Researcher: A phenylalanine sits in a loop of this site, beside strands bearing aromatic and acidic side chains. The target is a calcium-binding protein from an unclassified Symploca, possibly just one domain of it.

The target sequence is: MSTITGTYFDNYLYGGAGDDYIQGLGGDDYLFGSAGNDTLVGSDPWVWDSGAGEYDTLSGGAGADTFILGDSYEAYYQGFGFATITDFNWLEGDQIQVFGSINDYTLYYDDYANTVDILYQGDLIGFVENTSNVIPSWDFIFV

The helical minibinder starts as: AHRRINMEELFREFFLEEFEFLRDNGLLSEELADEWIERIRSGTADKEEVGRFLTSQLPRDILMRVKFDFLSRYKRARKRLAEEAAA

Backbone model:
Amino acid sequence: MSTITGTYFDNYLYGGAGDDYIQGLGGDDYLFGSAGNDTLVGSDPWVWDSGAGEYDTLSGGAGADTFILGDSYEAYYQGFGFATITDFNWLEGDQIQVFGSINDYTLYYDDYANTVDILYQGDLIGFVENTSNVIPSWDFIFV
Amino acid sequence: AHRRINMEELFREFFLEEFEFLRDNGLLSEELADEWIERIRSGTADKEEVGRFLTSQLPRDILMRVKFDFLSRYKRARKRLAEEAAA
Repeated sequence: MSTITGTYFDNYLYGGAGDDYIQGLGGDDYLFGSAGNDTLVGSDPWVWDSGAGEYDTLSGGAGADTFILGDSYEAYYQGFGFATITDFNWLEGDQIQVFGSINDYTLYYDDYANTVDILYQGDLIGFVENTSNVIPSWDFIFV
Repeated sequence: AHRRINMEELFREFFLEEFEFLRDNGLLSEELADEWIERIRSGTADKEEVGRFLTSQLPRDILMRVKFDFLSRYKRARKRLAEEAAA
């Protein structure tokens, strides 16, 4: 497992073959897991108000990837900011890690545009594109 | 081919309109709105600072509407990128 760490500026971060942990920290980041079972954190998991004001783009690639939108302390991207997940694929075992419980979340599905908006207590924290096939009871990891 | 949105331009275009709307409808004081409009026009506005400011000043329902409106513009920009890549 490799760890790839960005800066406080806008970054393009690439995993590689193998299972990677990629963290963008601050700024508007583009994270690409590529092959392997990757964990993608667009924001800084070590600070409060993680993801606020940030617009990160997360692409898992092939494999069972985990997209981090929260930890055991908070939902990320509250206020302004959101994460865009470009290639969520439940058939590959992709999952989305979020704070809290299923009752905290509302998903807005647009089957014609093939997208899902993810809302934490009414706050848009995530935007999934290229699929509307996201089911929280199956695809979310609540922490 | 370019695979990303020009976020600085999108930010500038959207938030100039948004601060003008908030000022004109009494949702933000003229003094505060005009200050931020000037910073955005001059290129000295910090995107994250604007977000934190609006989060602190706006009622939650207005804030969520502004965030959804930004998402709508972002979605259109993403669609244009996808169409350009396919052409």

Modeller: Every structure and outcome here is a computed prediction, and none comes from an assay. That loop residue is the target's Phe80. All substitutions are in the binder, and each mutant is compared with the parent sequence, the best design up to then.

Researcher: With p.Glu48Lys, does the binder hold the target any differently?

Modeller: Yes, it is predicted to lose some hold. Glu48, in helix 3, lies against target Gly53, near the like charge of Glu54. Lysine touches target Ala52 and forms a salt bridge with Glu54. That looks favorable, so the contacts don't explain the decline.

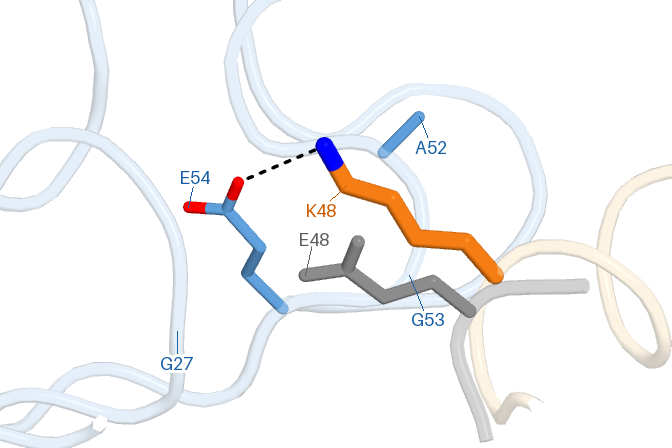
p.Glu48Lys near target Ala52, Gly53 and Glu54, with the old side chain gray, the new one orange and target residues blue. In every panel, a dashed line is a polar contact in that particular model; the text follows the consensus of the predictions, so the two can differ.

Researcher: Are p.Met7Leu, p.Lys47Met, p.Val66Thr and p.Leu71His worth making together?

Modeller: Probably not; predicted binding falls sharply, with no reliable placement on the target. In the parent, Met7 and Lys47 touch target Tyr55, Val66 meets Phe80, and Leu71 meets Phe82, Leu124 and Phe127. The mutant removes the charge that pairs with target Asp28 and puts polar groups at greasy contacts. Either could contribute.

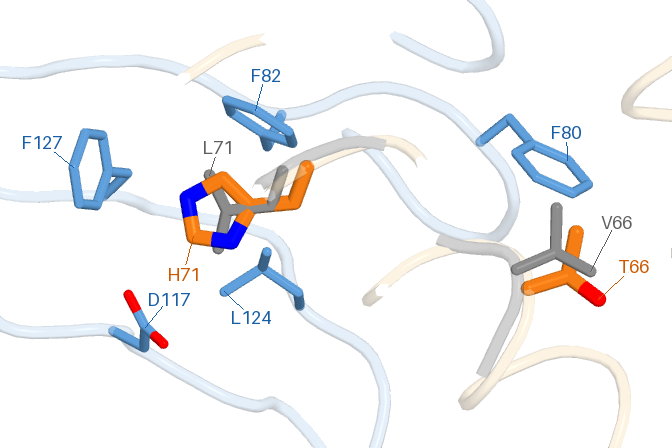
p.Leu71His and p.Val66Thr near target Phe80, Phe82, Leu124 and Phe127.

Researcher: What is your estimate for p.Met7Gln, p.Lys47Gln, p.Phe68Tyr and p.Leu71Gly?

Modeller: They likely impair binding severely, and no dependable complex emerges. Position 47 again loses its charge, a hydroxyl appears where Phe68 meets target Leu119, and glycine may loosen helix 4. Their effects can't be separated.

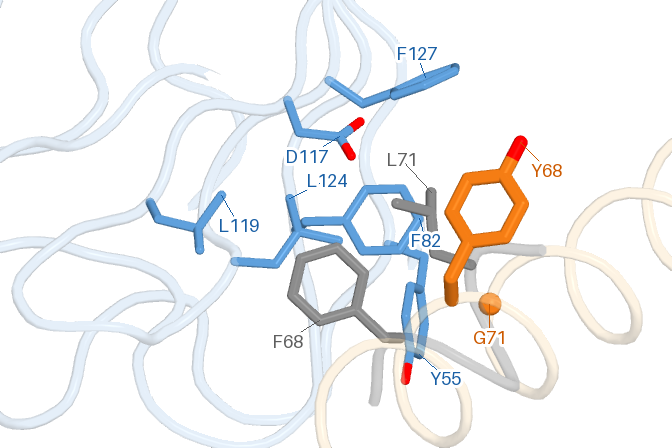
p.Phe68Tyr and p.Leu71Gly near target Phe82, Leu119, Leu124 and Phe127.

Researcher: Does a mutant with p.Arg4Leu, p.Gly51Val, p.Phe68Trp and p.Leu71Lys outperform the parent sequence?

Modeller: No, it is predicted to underperform. Leu4 lacks arginine's hydrogen bond to target Tyr12, while Val51 and Trp68 add contact with target Phe80 and Leu124 respectively. Lys71 pairs with target Asp117, and the binder's Lys75 switches from that aspartate to Asp110. The added contacts bring no net gain.

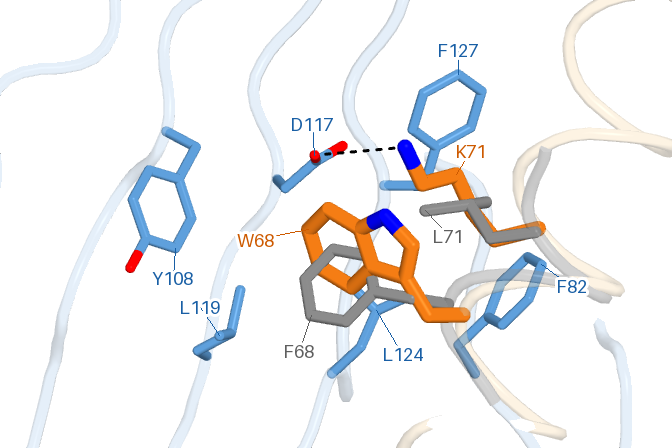
p.Leu71Lys and p.Phe68Trp near target Phe82, Asp117, Leu119 and Leu124.

Researcher: Briefly, how does p.Tyr74Phe change binding?

Modeller: It erodes predicted binding. The ring, on helix 4, still lies against target Phe82 and Phe127, but its contact and hydrogen bond with Thr84 disappear. The hydroxyl probably helps anchor the ring at the polar edge of this aromatic patch.

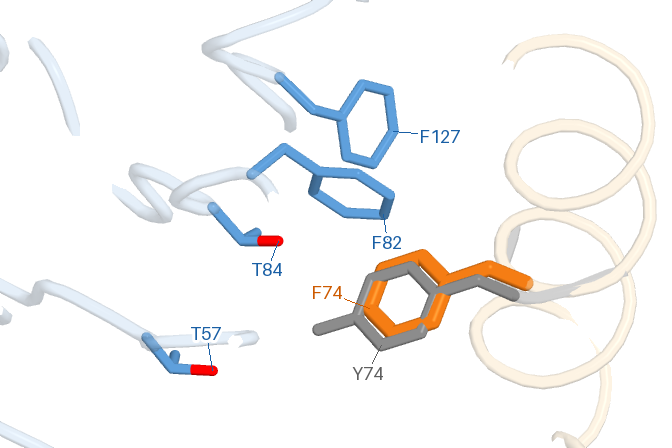
p.Tyr74Phe near target Phe82, Thr84 and Phe127.

Researcher: Should we expect an improvement from p.Phe70Pro?

Modeller: No, expect a steep decline, with no credible bound arrangement. Phe70 spans target Tyr55 and Phe82. Proline removes that ring and, lacking a backbone NH, probably distorts helix 4, which supplies much of the interface.

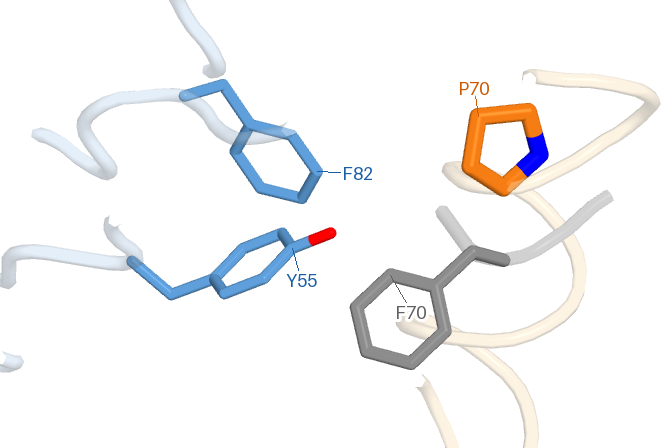
p.Phe70Pro near target Tyr55 and Phe82.

Researcher: Do p.Phe15Leu, p.Arg60Lys, p.Lys67Asp and p.Lys75Met alter the binder's grip?

Modeller: Yes, the predicted grip is far weaker and the placement uncertain. Lys67 hydrogen-bonds to the target backbone at Tyr77, Gly79, Gly81 and Leu124, and pairs with Asp123. Aspartate cannot donate those bonds and should be repelled. It is a suspect only, since the mutant also alters the residues meeting target Phe80, Gln121 and Asp117.

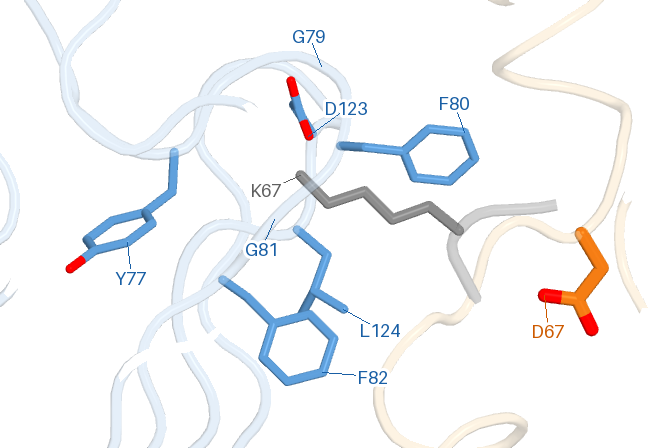
p.Lys67Asp laid onto the parent's pose, near target Tyr77, Gly79, Gly81, Asp123 and Leu124.

Researcher: Is it worth combining p.Arg4His, p.Lys47His, p.Val66Ala and p.Leu71Ala?

Modeller: Probably, yes; a gain in binding is predicted. His4 keeps the hydrogen bond to target Tyr12. His47 trades the salt bridge to target Asp28 for a hydrogen bond and stays against Tyr55. Ala66 still touches target Phe80, while Ala71 retains only Phe82. The binder's Phe11 and Phe14 now reach target Tyr55 and Phe80. Smaller side chains may let the helices settle differently, though no substitution can be credited alone. This becomes the parent sequence.

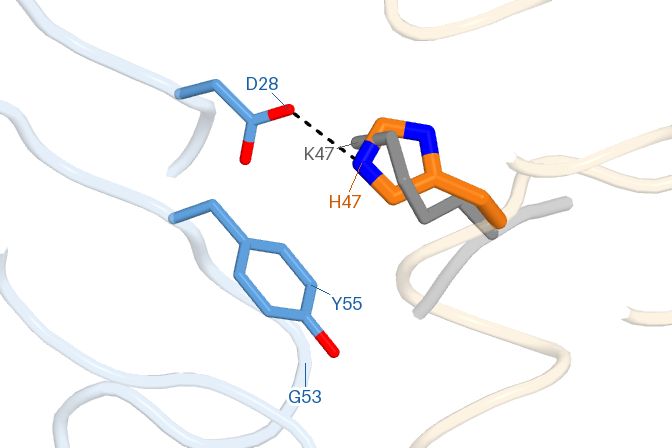
p.Lys47His near target Asp28, Gly53 and Tyr55.

Researcher: How do you rate p.Ala71Glu?

Modeller: It likely impairs binding greatly. Glutamate keeps contact with target Phe82 and adds Leu124, but that puts a carboxylate against hydrophobic side chains on an already acidic surface, which is probably costly.

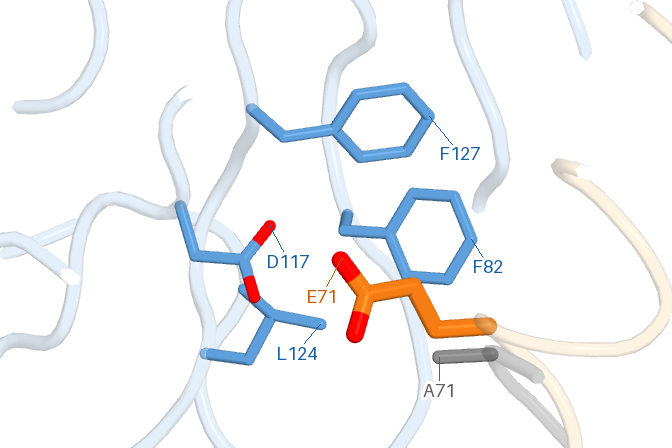
p.Ala71Glu near target Phe82, Asp117, Leu124 and Phe127.

Researcher: Does p.Ala66Thr beat the parent sequence?

Modeller: No, its predicted binding is weaker. Threonine touches target Phe80 as alanine does, but the binder's Phe14 loses that ring. A polar, beta-branched residue may suit both the helix and this aromatic neighbor less well.

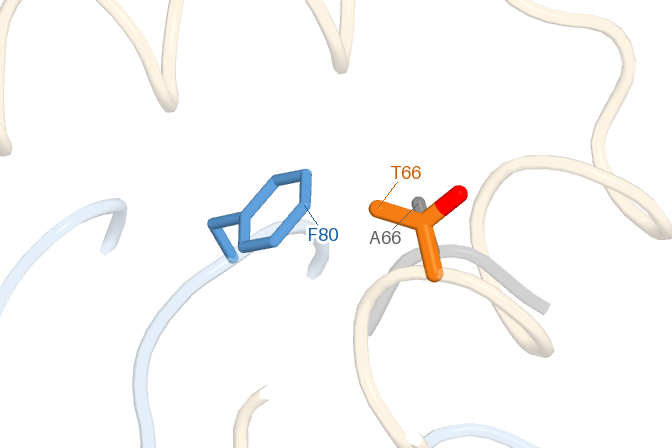
p.Ala66Thr beside target Phe80.

Researcher: What does p.Glu48Lys do in the present parent?

Modeller: It boosts predicted binding. Glutamate's like-charge approach to target Glu54 goes, and lysine forms salt bridges with Asp10 and Asp28 while resting along Gly27 and Gly53. In the starting design, this same substitution paired with Glu54 and fared worse. Perhaps replacing the binder's Lys47 frees target Asp28 for a new partner. Lys48 is carried forward into the parent sequence.

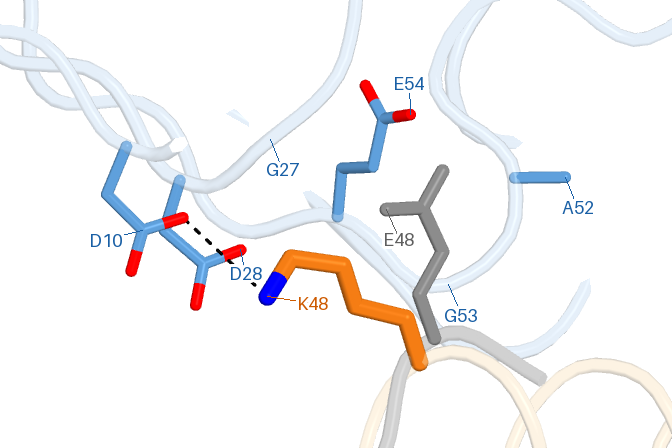
p.Glu48Lys near target Asp10, Gly27, Asp28 and Glu54.

Researcher: Would you expect p.His47Phe to improve the binder?

Modeller: No, I expect binding to decline. Histidine hydrogen-bonds to target Asp28 and touches Tyr55, whereas phenylalanine makes no lasting contact. The neighboring Lys48 also loses its bridge to target Asp10. A ring alone seems insufficient beside these acids.

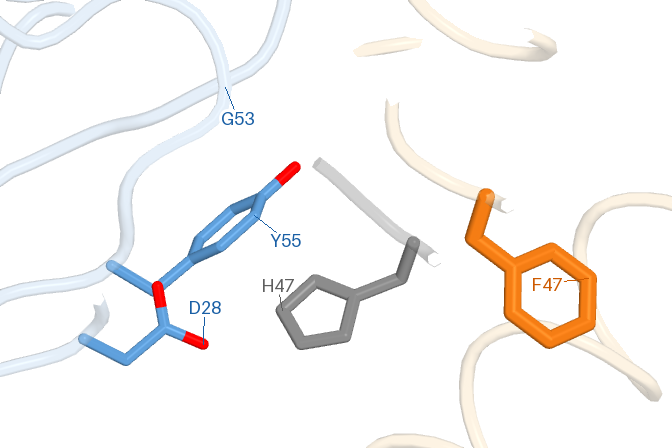
p.His47Phe near target Asp28, Gly53 and Tyr55.

Researcher: Does p.Leu54Ile make any difference to the hold?

Modeller: Yes, the modelled hold weakens. Both isomers touch target Phe80 from helix 3, though the binder's Lys48 loses some contact with target Asp28. Branching nearer the backbone may shift the helix, but the contacts offer little explanation.

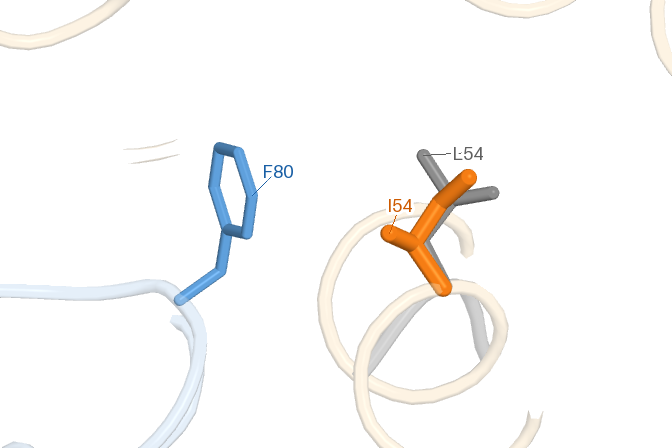
p.Leu54Ile beside target Phe80.

Researcher: Is p.Ala71Gly worthwhile?

Modeller: Probably not; binding is predicted to fall. Alanine's methyl rests on target Phe82, while glycine only grazes it and Leu124. The binder's Lys48 also loses its salt bridges. The methyl probably provides both contact and helix stability.

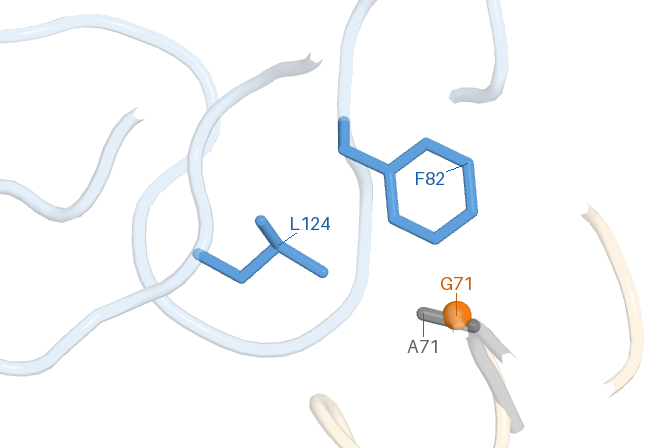
p.Ala71Gly near target Phe82 and Leu124.

Researcher: How would you judge p.Gly51Trp, p.Phe70Val, p.Tyr74Trp and p.Arg78Tyr together?

Modeller: They likely impair binding heavily, leaving no trustworthy docking. Tryptophans add bulk near target Phe80 and Phe127, valine removes the ring spanning Tyr55 and Phe82, and tyrosine cannot form arginine's salt bridge with Glu129. Any of these could matter.

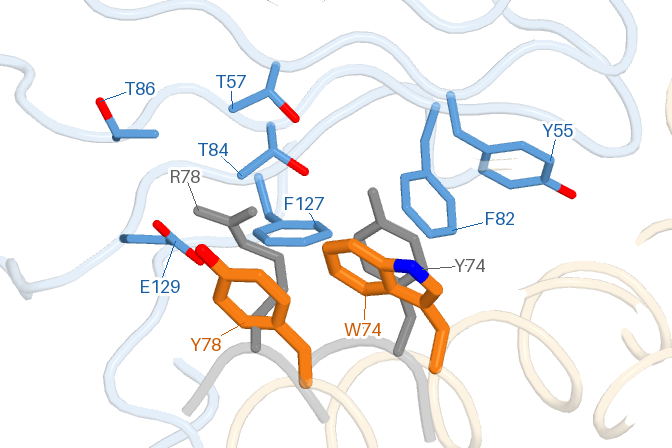
p.Tyr74Trp and p.Arg78Tyr laid onto the parent's pose, near target Phe82, Thr84, Phe127 and Glu129.

Researcher: Does p.Ala71Val do better than the parent sequence?

Modeller: No, it does worse in the prediction. Valine reaches target Leu124 as well as Phe82, but the binder's Lys67 loses its side-on contact with Leu124, and Lys48 lets go of target Asp28. With glycine and glutamate also behind, alanine seems the best fit tried in this parent.

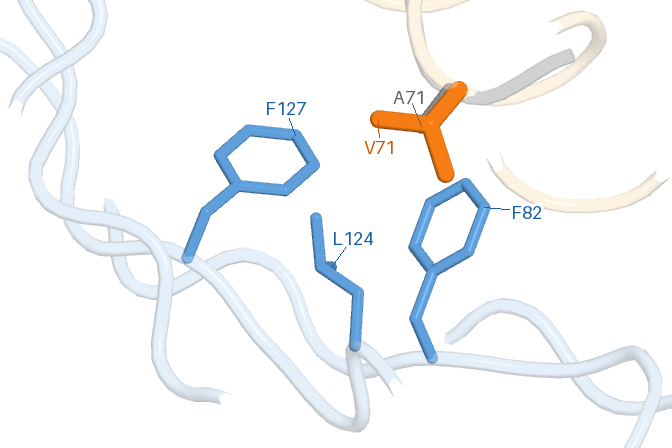
p.Ala71Val near target Phe82, Leu124 and Phe127.

Researcher: What is the effect of p.Trp36Tyr, p.Lys48Glu, p.Ala66Val and p.Tyr74Phe?

Modeller: Together they reduce predicted binding. Position 36 stays off the interface, Val66 touches target Phe80 more fully, and Phe74 keeps tyrosine's aromatic partners. Glu48 gives up the bridges to target Asp10 and Asp28 and again approaches Glu54. That reverses an earlier gain, so it plausibly contributes.

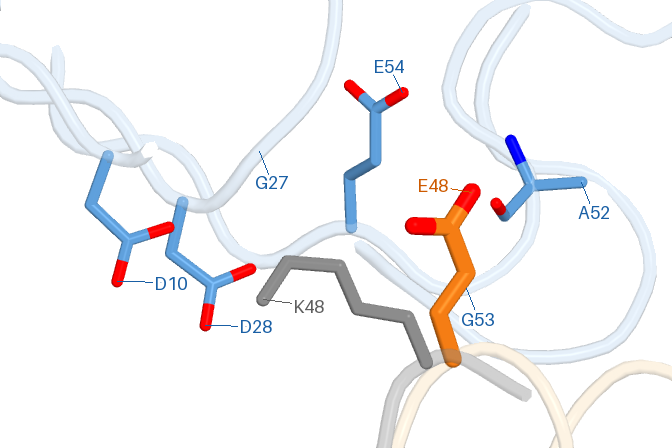
p.Lys48Glu near target Asp10, Asp28, Gly53 and Glu54.

Researcher: Can we expect improvement from p.Phe11Tyr, p.Leu54Phe, p.Phe70Tyr and p.Tyr74Phe?

Modeller: No, expect a large decline, without a convincing bound structure. Hydroxyls appear on the rings touching target Tyr55, and a larger residue faces Phe80. Even conservative changes may crowd a close fit, though the cause is unresolved.

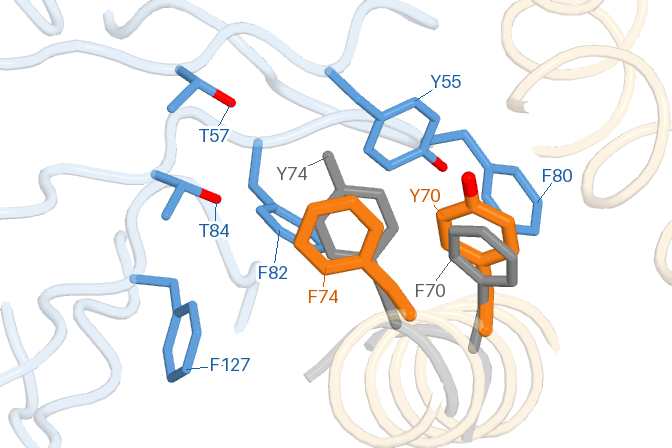
p.Tyr74Phe and p.Phe70Tyr near target Tyr55, Phe82, Thr84 and Phe127.

Researcher: Do p.Arg60Leu, p.Ala66Met, p.Phe68Leu and p.Arg78Phe change how well it holds on?

Modeller: Yes, it is predicted to hold far less well. Met66 lies against target Phe80, but Leu60 loses the hydrogen bond to target Gln121's backbone, Leu68 no longer reaches Leu119, and Phe78 touches Glu129 without a salt bridge. Trading arginines for hydrophobic residues probably suits this acidic surface poorly, though neither trade is isolated.

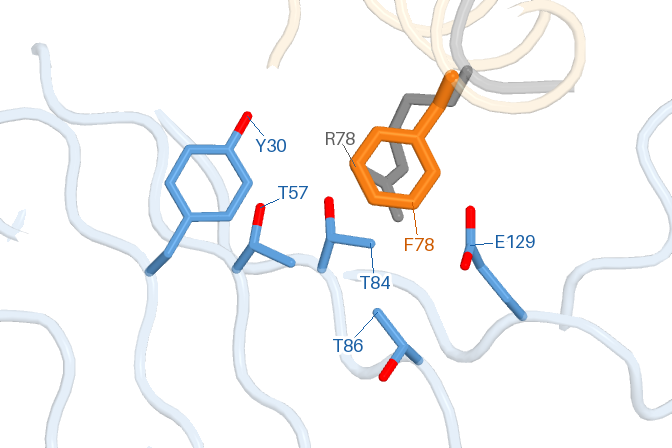
p.Arg78Phe near target Thr57, Thr84, Thr86 and Glu129.

Researcher: Which design comes out best overall?

Modeller: The one carrying p.Arg4His, p.Lys47His, p.Glu48Lys, p.Val66Ala and p.Leu71Ala. Its predicted binding is far better than the starting design's, and its interface is modelled with confidence.

Its sequence is: AHRHINMEELFREFFLEEFEFLRDNGLLSEELADEWIERIRSGTADHKEVGRFLTSQLPRDILMRAKFDFASRYKRARKRLAEEAAA

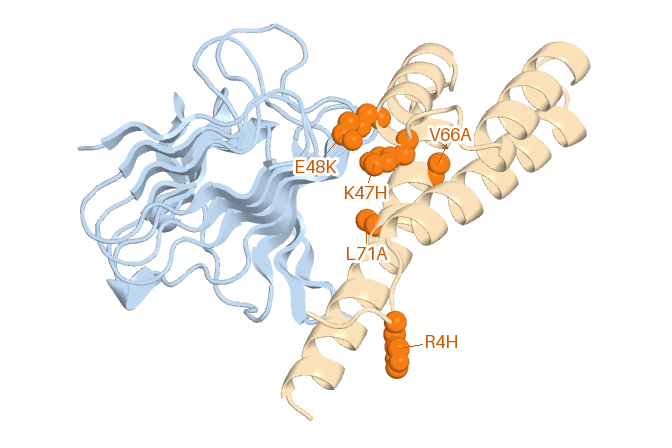
The whole final complex, with the target pale blue, the binder pale orange and side chains differing from the start as orange spheres.

Researcher: So what does this target want from a binder?

Modeller: The predictions favor hydrophobic cover for its aromatic residues. The binder's Phe14, Phe15, Leu54 and Leu63 surround target Phe80, while its Phe11, Phe70 and Tyr74 cover target Tyr55, Phe82 and Phe127. Alanine is favored at binder positions 66 and 71, and tyrosine at 74, although its hydrogen bond to target Thr84 is absent from the final model.

Around that core, they favor positive charges and hydrogen-bond donors. His47 and Lys48 work together at target Asp28, with Lys48 also reaching Asp10. Lys67 engages the target backbone and Asp123, Lys75 pairs with Asp110 and Asp117, and Arg78 with Glu129, though these three were only changed alongside other residues.

They disfavor proline at binder position 70, an acid or glycine at 71, phenylalanine at 47, and beta-branched replacements at 54, 66 and 71. Extra contact alone is no guide, and a charge needs judging alongside its neighbors, since Lys48 is predicted to help only in the parent carrying His47 and its companion substitutions.